Shaping a minibinder against a tetratricopeptide repeat protein

Our target is a tetratricopeptide repeat protein from Synechococcales, or possibly one domain of it.

Target sequence: MSRDDCLREVTLDRLEEQIAVCDKVVAAYPDDPGPRNERYLLHSLAGNDEQACEDLREALRLAERLPEDELDAQLRSDLEVRRELCAEGPLTSPPTPPAPSP

The binder is a helical miniprotein of 92 residues.

Starting sequence: SVEERLEELFREQFEEAIDKEDEDKIEIFVFIMSEVPRNVLLRKRKYGLSREESREILESRMSGKKETLRKMGINVNISEEAIDKALEIIFQ

In silico complex, binder last:
Amino acid sequence: MSRDDCLREVTLDRLEEQIAVCDKVVAAYPDDPGPRNERYLLHSLAGNDEQACEDLREALRLAERLPEDELDAQLRSDLEVRRELCAEGPLTSPPTPPAPSP
Amino acid sequence: SVEERLEELFREQFEEAIDKEDEDKIEIFVFIMSEVPRNVLLRKRKYGLSREESREILESRMSGKKETLRKMGINVNISEEAIDKALEIIFQ
């Protein structure tokens, strides 16, 4: 199991399969923010915005515990960009005071 | 919307740069390349980023997306023209 398996062979019609692969990568490297940052991308492509932002929040927590020389610069940049996107809330769901009834 | 215009910009950039009609790669490219401009748009709306500050963020952070795209088999260079057009869309 490689840390790089999350983004290997991604296609839009098989995102669920690739997410399942990335689930195993995350489980194999639970203290590494990288796989969760990559699963963020998979979930976002699949339209799973809440699940993506859950991965992002955990990736941020893990990154804070790492020495700065172990945190890749591109990973840091991804987390900073995505943190603000998630703080706005998914763009597909503006804050709605009441949930619509059926 | 501004977001839709940014997505159309990057779709056009992909089609010009890659002689492929792979819709999956187009959609993946558009999504990845739109993340930084969407962040800039959000920060402009919330904090009032200047055009110059926004350009600096785009230039510095979009180049970092090349490695993610490369891992997914997408090799595209980001042009200064694309950054200029993204700024025009954000500051329209």

The site spans a target loop around Leu12, a helix bearing Leu41, Ser44 and Leu45, and a largely acidic stretch from Gln74 to Glu88 that also includes Val81, Arg82 and Leu85. The binder meets it with its second and third helices. Every structure and outcome here is a computed prediction, untested by experiment. Each trial makes replacements in the binder and is compared with the baseline, the best design so far.

1. We begin with p.Val36Asn, which ranks lower than the starting design. This helix 2 position only grazes the target's Val81, before and after. The contacts offer little explanation, although asparagine is more polar than valine and generally sits poorly within helices.

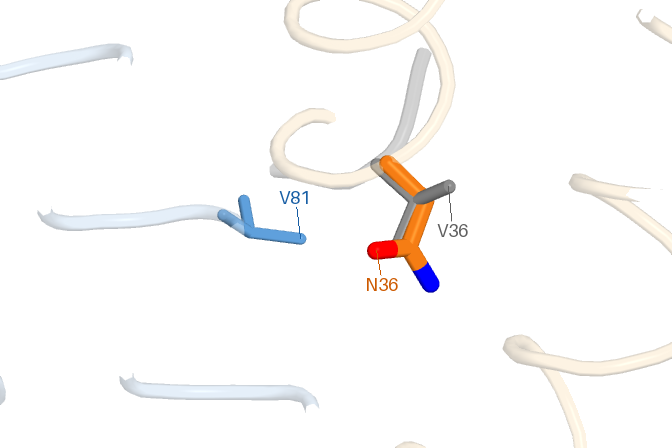
The binder's p.Val36Asn beside target Val81, with the old side chain gray, the new one orange and target residues blue. These views use one predicted model apiece and draw its polar contacts as dashes; the text goes by what most predictions agree on, which may be fewer bonds.

2. With p.Glu3Asp/p.Leu42Lys/p.Arg43Lys/p.Arg61His, predicted binding is improved. In helix 2, Leu42 rested against the target's Glu88, whereas lysine hydrogen-bonds to the backbone of Glu84 and Ala87. Lys43 still lies against target Glu84 but lacks arginine's salt bridge, and the binder's Lys46 now pairs with that glutamate. In helix 3, His61 gives up a salt bridge to target Glu80, hydrogen-bonds to Ser77, and nestles against Ser77, Glu80 and Val81. Position 3 stays clear of the target. The new hydrogen bonds may outweigh those lost at binder Asn39 and Gly64, but we cannot credit any one replacement. All four enter the baseline.

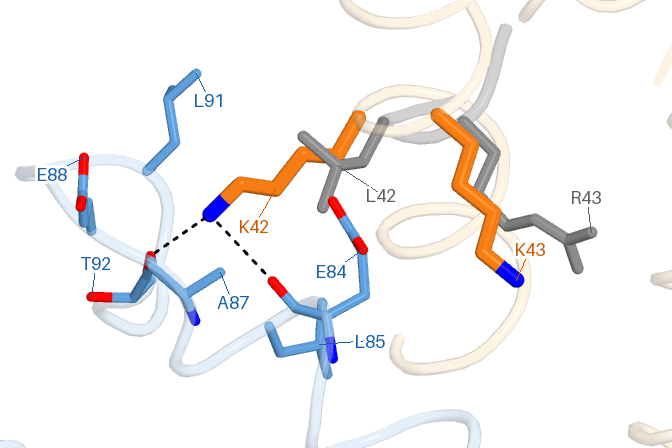
The replacements p.Leu42Lys and p.Arg43Lys near target Glu84, Leu85, Ala87 and Glu88.

3. Next, p.Glu35Arg comes out far behind in the prediction. The binder's Glu35, in helix 2, forms a salt bridge with target Arg82 and leans on Leu85. With arginine there, no reliable binding arrangement emerges. Losing the bridge is a likely cause, perhaps compounded by placing two positive charges together.

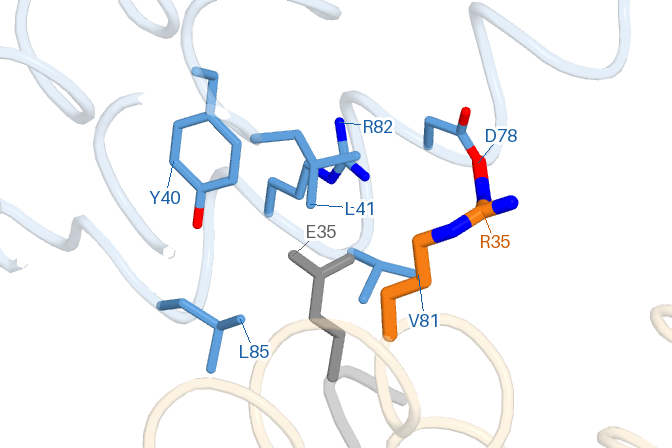
The replacement p.Glu35Arg among target Tyr40, Leu41, Asp78, Val81, Arg82 and Leu85.

4. The combination p.Asp3Glu/p.Arg38Tyr/p.Tyr47Trp/p.Gly64Arg is predicted to impair binding severely. In the baseline, Asp3 has no lasting contact, while Arg38, Tyr47 and Gly64 merely brush target Leu85, Glu84 and Gln74, respectively. The variant cannot be placed with confidence. Bulkier groups may crowd the rim of the interface, but we cannot tell which matters.

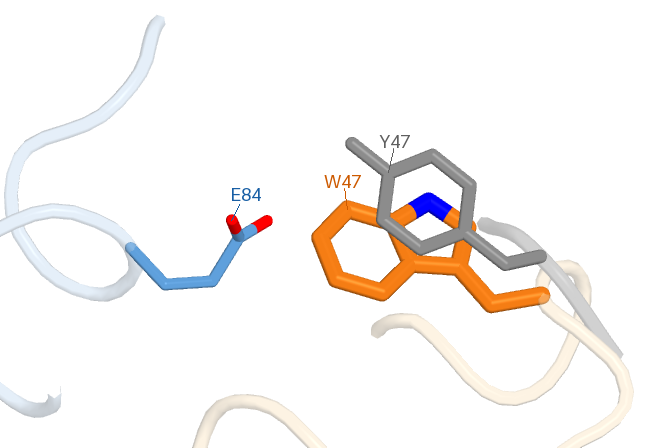
The replacement p.Tyr47Trp near target Glu84, with the variant laid onto the baseline's pose.

5. On its own, p.Arg38Phe ranks much lower. Phenylalanine makes the same glancing contact with target Leu85 that arginine did. Elsewhere some contacts form, while others disappear, including the salt bridge from binder Lys46 to target Glu84. The local contacts do not account for so large a drop. Possibly the positive charge helps near this acidic target.

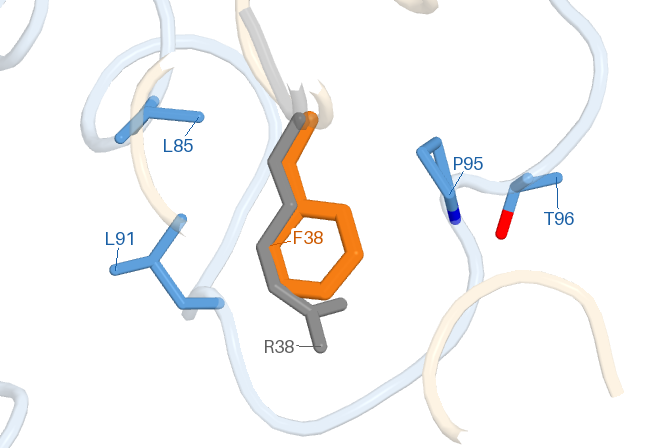
The replacement p.Arg38Phe with target Leu85, Leu91, Pro95 and Thr96.

6. Predicted binding is greatly reduced by p.Glu7Arg/p.Ile28Glu/p.Glu35Gln/p.Tyr47Phe, and the complex has no dependable geometry. Positions 7 and 47 had little or no contact, but the other two suggest reasons. Ile28, in helix 2, lay against target Leu12 and Leu45, a greasy setting for a carboxylate. Gln35 keeps roughly the shape of glutamate without the charge that pairs with target Arg82.

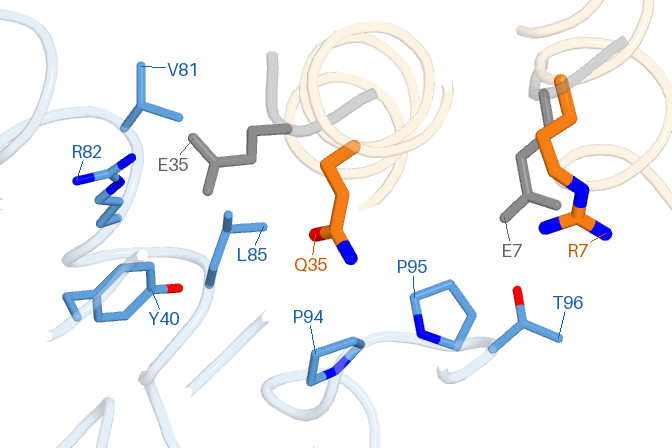
The replacements p.Glu35Gln and p.Glu7Arg, laid onto the baseline's pose, with target Tyr40, Val81, Arg82 and Leu85.

7. Now take p.Glu7Tyr/p.Thr68Lys/p.Lys71Tyr/p.Met72Glu, which is expected to reduce affinity. Position 7 remains out of contact, and the rest lie in helix 3. Lys68 trades threonine's hydrogen bond with target Gln74 for a salt bridge to Asp78, but also approaches the positive Arg82. Tyr71 loses the salt bridge to target Glu38. Met72 covered target Val10 and Leu41, whereas glutamate only skims Leu7. The new bridge apparently cannot repay these combined losses.

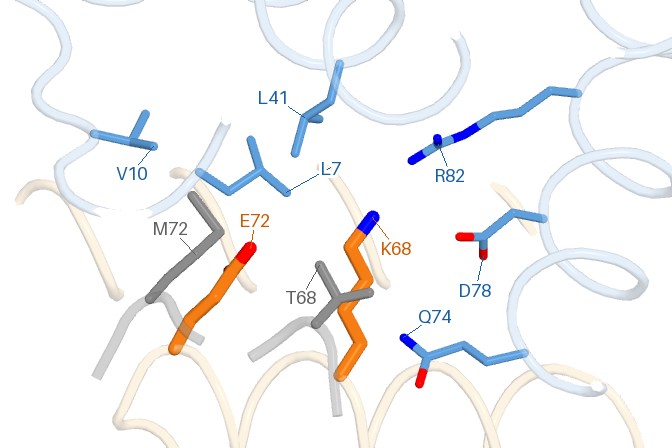
The replacements p.Thr68Lys and p.Met72Glu with target Leu7, Val10, Leu41, Gln74, Asp78 and Arg82.

8. The single replacement p.Glu35Phe ranks far lower, with no trustworthy placement on the target. A ring might seem suited to the neighbouring target Leu85, but it cannot form the salt bridge to Arg82. Since a neutral residue also fares badly, charge repulsion cannot be the whole explanation at this position.

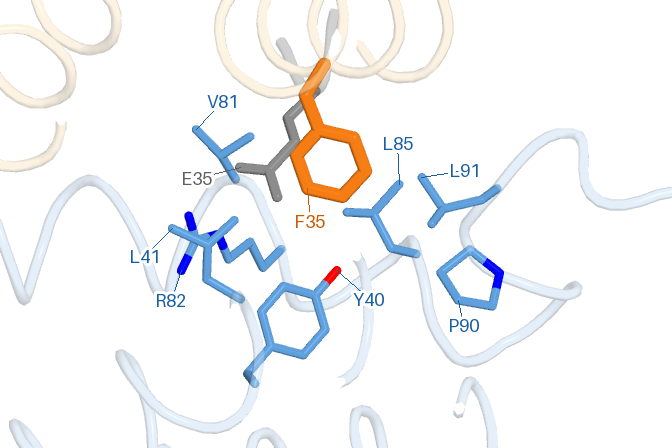
The replacement p.Glu35Phe among target Tyr40, Leu41, Val81, Arg82 and Leu85.

9. In the prediction, p.Lys42Tyr/p.Lys43Arg/p.Thr68Ser/p.Met72Leu falls well behind. Tyr42 lies against target Leu85 and Glu88 but forfeits lysine's hydrogen bonds to the backbone. Arg43 and Ser68 preserve their predecessors' contacts, while Leu72 keeps target Val10 and exchanges Leu41 for Leu7. The bridge from binder Lys46 to target Glu84 also goes. Weaker polar anchoring at the end of helix 2 is a plausible contributor.

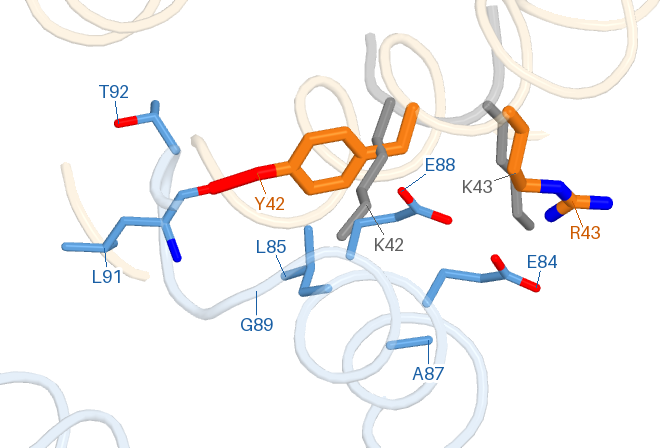
The replacements p.Lys42Tyr and p.Lys43Arg near target Glu84, Leu85, Ala87 and Glu88.

10. We then come to p.Asp24Trp/p.Ile28Leu/p.Arg38Phe/p.His61Gln, expected to reduce affinity sharply. Trp24 touches target Leu12 and Leu45 but loses aspartate's hydrogen bond to the Leu12 backbone. Leu28 retains only Leu45, Phe38 still just grazes Leu85, and Gln61 loses histidine's close fit and its bond to target Ser77. The whole binder shifts. Because p.Arg38Phe was already costly alone, the others' share is uncertain.

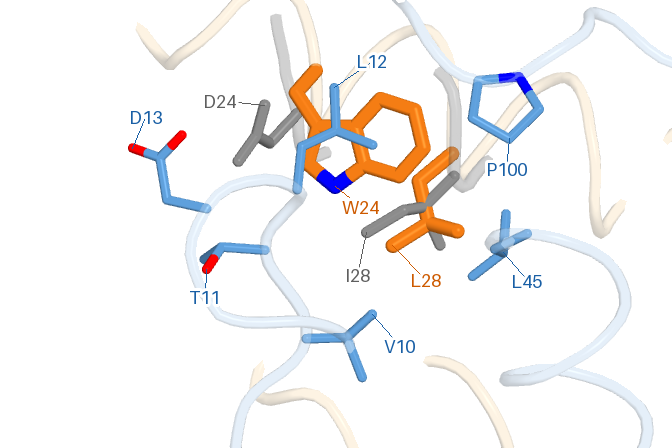
The replacements p.Asp24Trp and p.Ile28Leu with target Val10, Thr11, Leu12, Asp13 and Leu45.

11. For p.Glu35His, predicted binding is again much reduced, and no convincing complex forms. Histidine can hydrogen-bond, but it has no negative charge to offer target Arg82. Polarity alone appears to be insufficient.

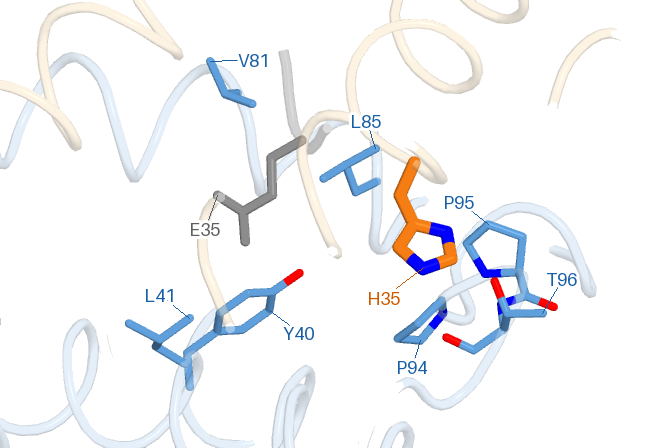
The replacement p.Glu35His, laid onto the baseline's pose, with target Tyr40, Leu41, Val81 and Leu85.

12. The replacement p.Asp24Tyr is predicted to impair binding substantially. Asp24, in helix 2, touches target Leu12 and hydrogen-bonds to its backbone, though it sits near the like-charged Asp13. Tyrosine removes that repulsion but makes no lasting contact, and binder Lys71 loses its bridge to target Glu38. As with tryptophan, the backbone bond is gone, suggesting that it is worth the nearby charge.

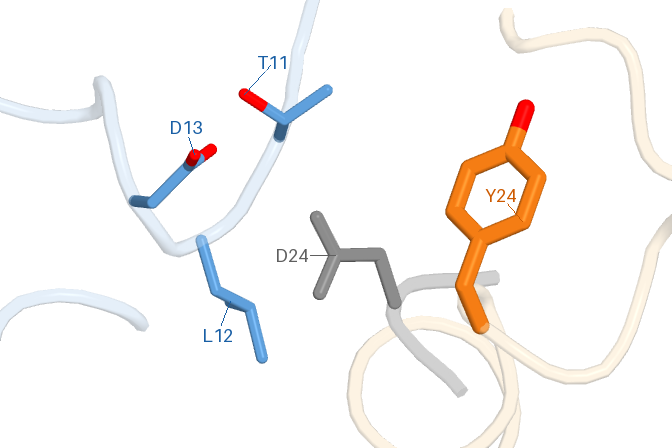
The replacement p.Asp24Tyr beside target Thr11, Leu12 and Asp13.

13. Together, p.Asp3Tyr/p.Glu35Leu/p.Lys42Phe/p.Tyr47Met rank far below the baseline, leaving the binder's position unresolved. Positions 3 and 47 contributed little contact. Leu35, however, cannot pair with target Arg82, and Phe42 has no side-chain donor for the backbone of target Glu84 and Ala87. Either loss could matter, and both echo earlier trials.

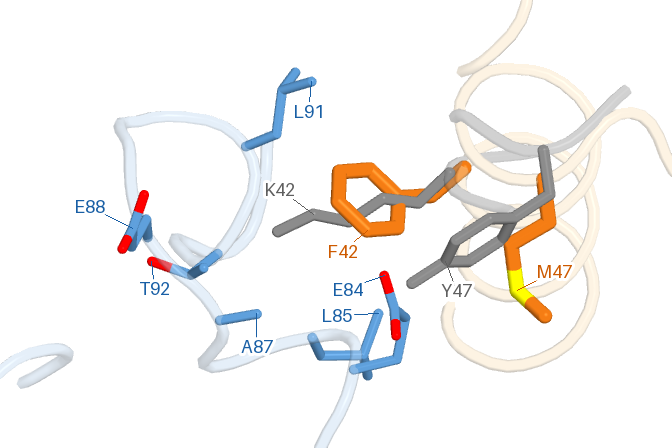
The replacements p.Lys42Phe and p.Tyr47Met, laid onto the baseline's pose, near target Glu84, Leu85, Ala87 and Glu88.

14. Another set, p.Phe31Asn/p.Glu35Asp/p.Asn39Arg/p.Glu67Asp, comes out far behind in the prediction, with no credible pose. In the baseline, Phe31 covers target Leu41, Ser44 and Leu45, Asn39 hydrogen-bonds to the Val81 backbone, and Glu67 touches Gln74. Asp35 keeps the negative charge but may be too short to reach target Arg82. Losing the ring at 31 or adding bulk at 39 could equally be responsible.

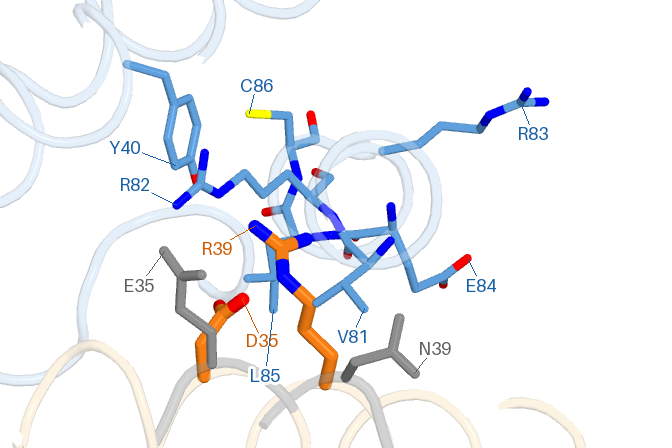
The replacements p.Asn39Arg and p.Glu35Asp, laid onto the baseline's pose, with target Val81, Arg82, Glu84 and Leu85.

15. The set p.Phe31His/p.Asn39Ala/p.Lys46Arg/p.Leu58Val is expected to enhance affinity. In helix 2, His31 lets go of target Leu41 but stays against Ser44 and Leu45, adding a hydrogen bond to the serine. Ala39 gives up a backbone hydrogen bond and sits against target Val81 and Leu85. Arg46 maintains the salt bridge to target Glu84, and position 58 remains out of contact. A polar ring by the serine and a small, helix-friendly group by the hydrophobic pair both make chemical sense, though neither is tested alone. All four are carried forward.

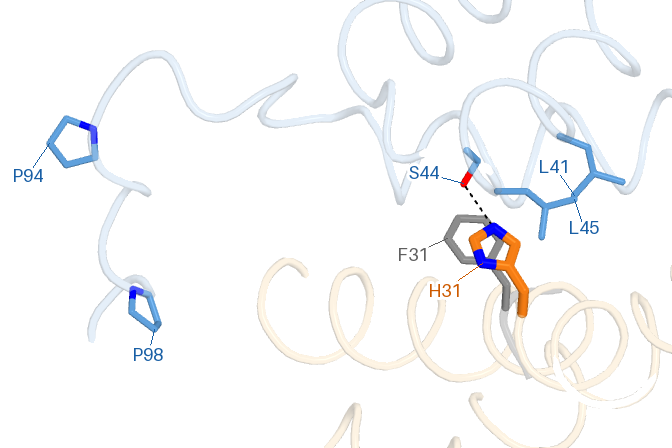
The replacement p.Phe31His with target Leu41, Ser44 and Leu45.

16. With p.Ile18Glu, the design ranks higher and becomes the baseline. This binder loop position has no lasting contact with the target in either form, so the contacts do not explain the gain. Glutamate may simply suit the loop better.

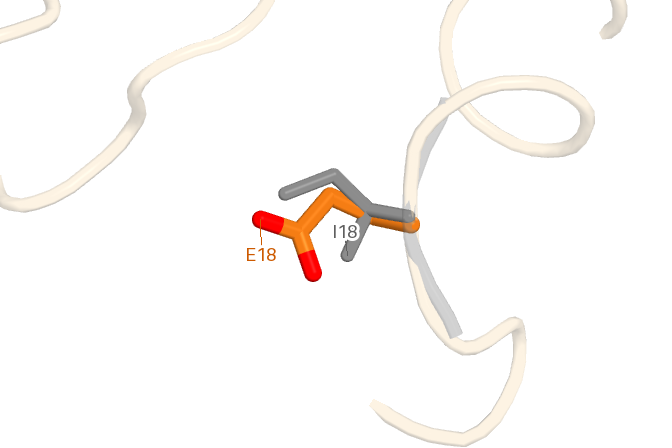
The replacement p.Ile18Glu, with the old binder laid onto the new pose and no target residue close enough to be drawn.

This is the best design overall, combining the replacements from trials 2, 15 and 16. It ranks far higher than the start, and its interface is predicted with confidence.

Final sequence: SVDERLEELFREQFEEAEDKEDEDKIEIFVHIMSEVPRAVLKKKRRYGLSREESREIVESHMSGKKETLRKMGINVNISEEAIDKALEIIFQ

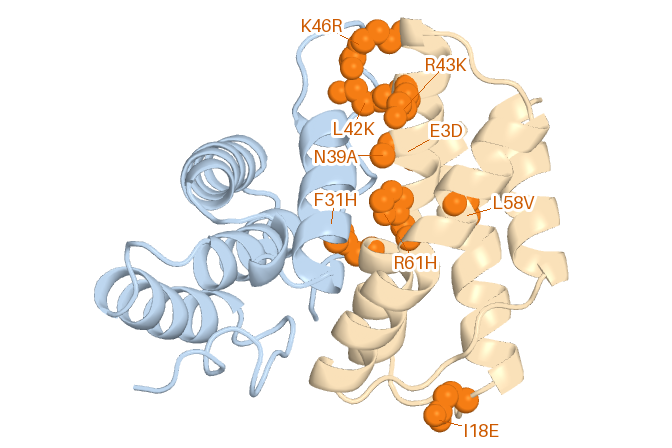
The final complex, with the target pale blue, the binder pale orange and side chains that differ from the start as orange spheres.

So what does this target want? The predictions most clearly favor glutamate at binder position 35, facing target Arg82, since every variant lacking it loses a reliable pose. They also favor Asp24 at the target's Leu12 backbone. With less certainty, because they were tested in groups, they favor hydrophobic Ile28 and Met72 over the target's Val10, Leu41 and Leu45 patch, histidines at 31 and 61 beside target Ser44 and Ser77, and a small residue at 39. Around target Glu84, the preferred binder side chains are positive, with Lys42 bonding to the backbone and Arg46 forming a salt bridge.

The predictions argue against aromatic replacements at binder positions 24, 38 and 42, asparagine at 36, and probably acids on the hydrophobic patch. Positions with little or no contact still deserve attention, as Arg38 and Glu18 show.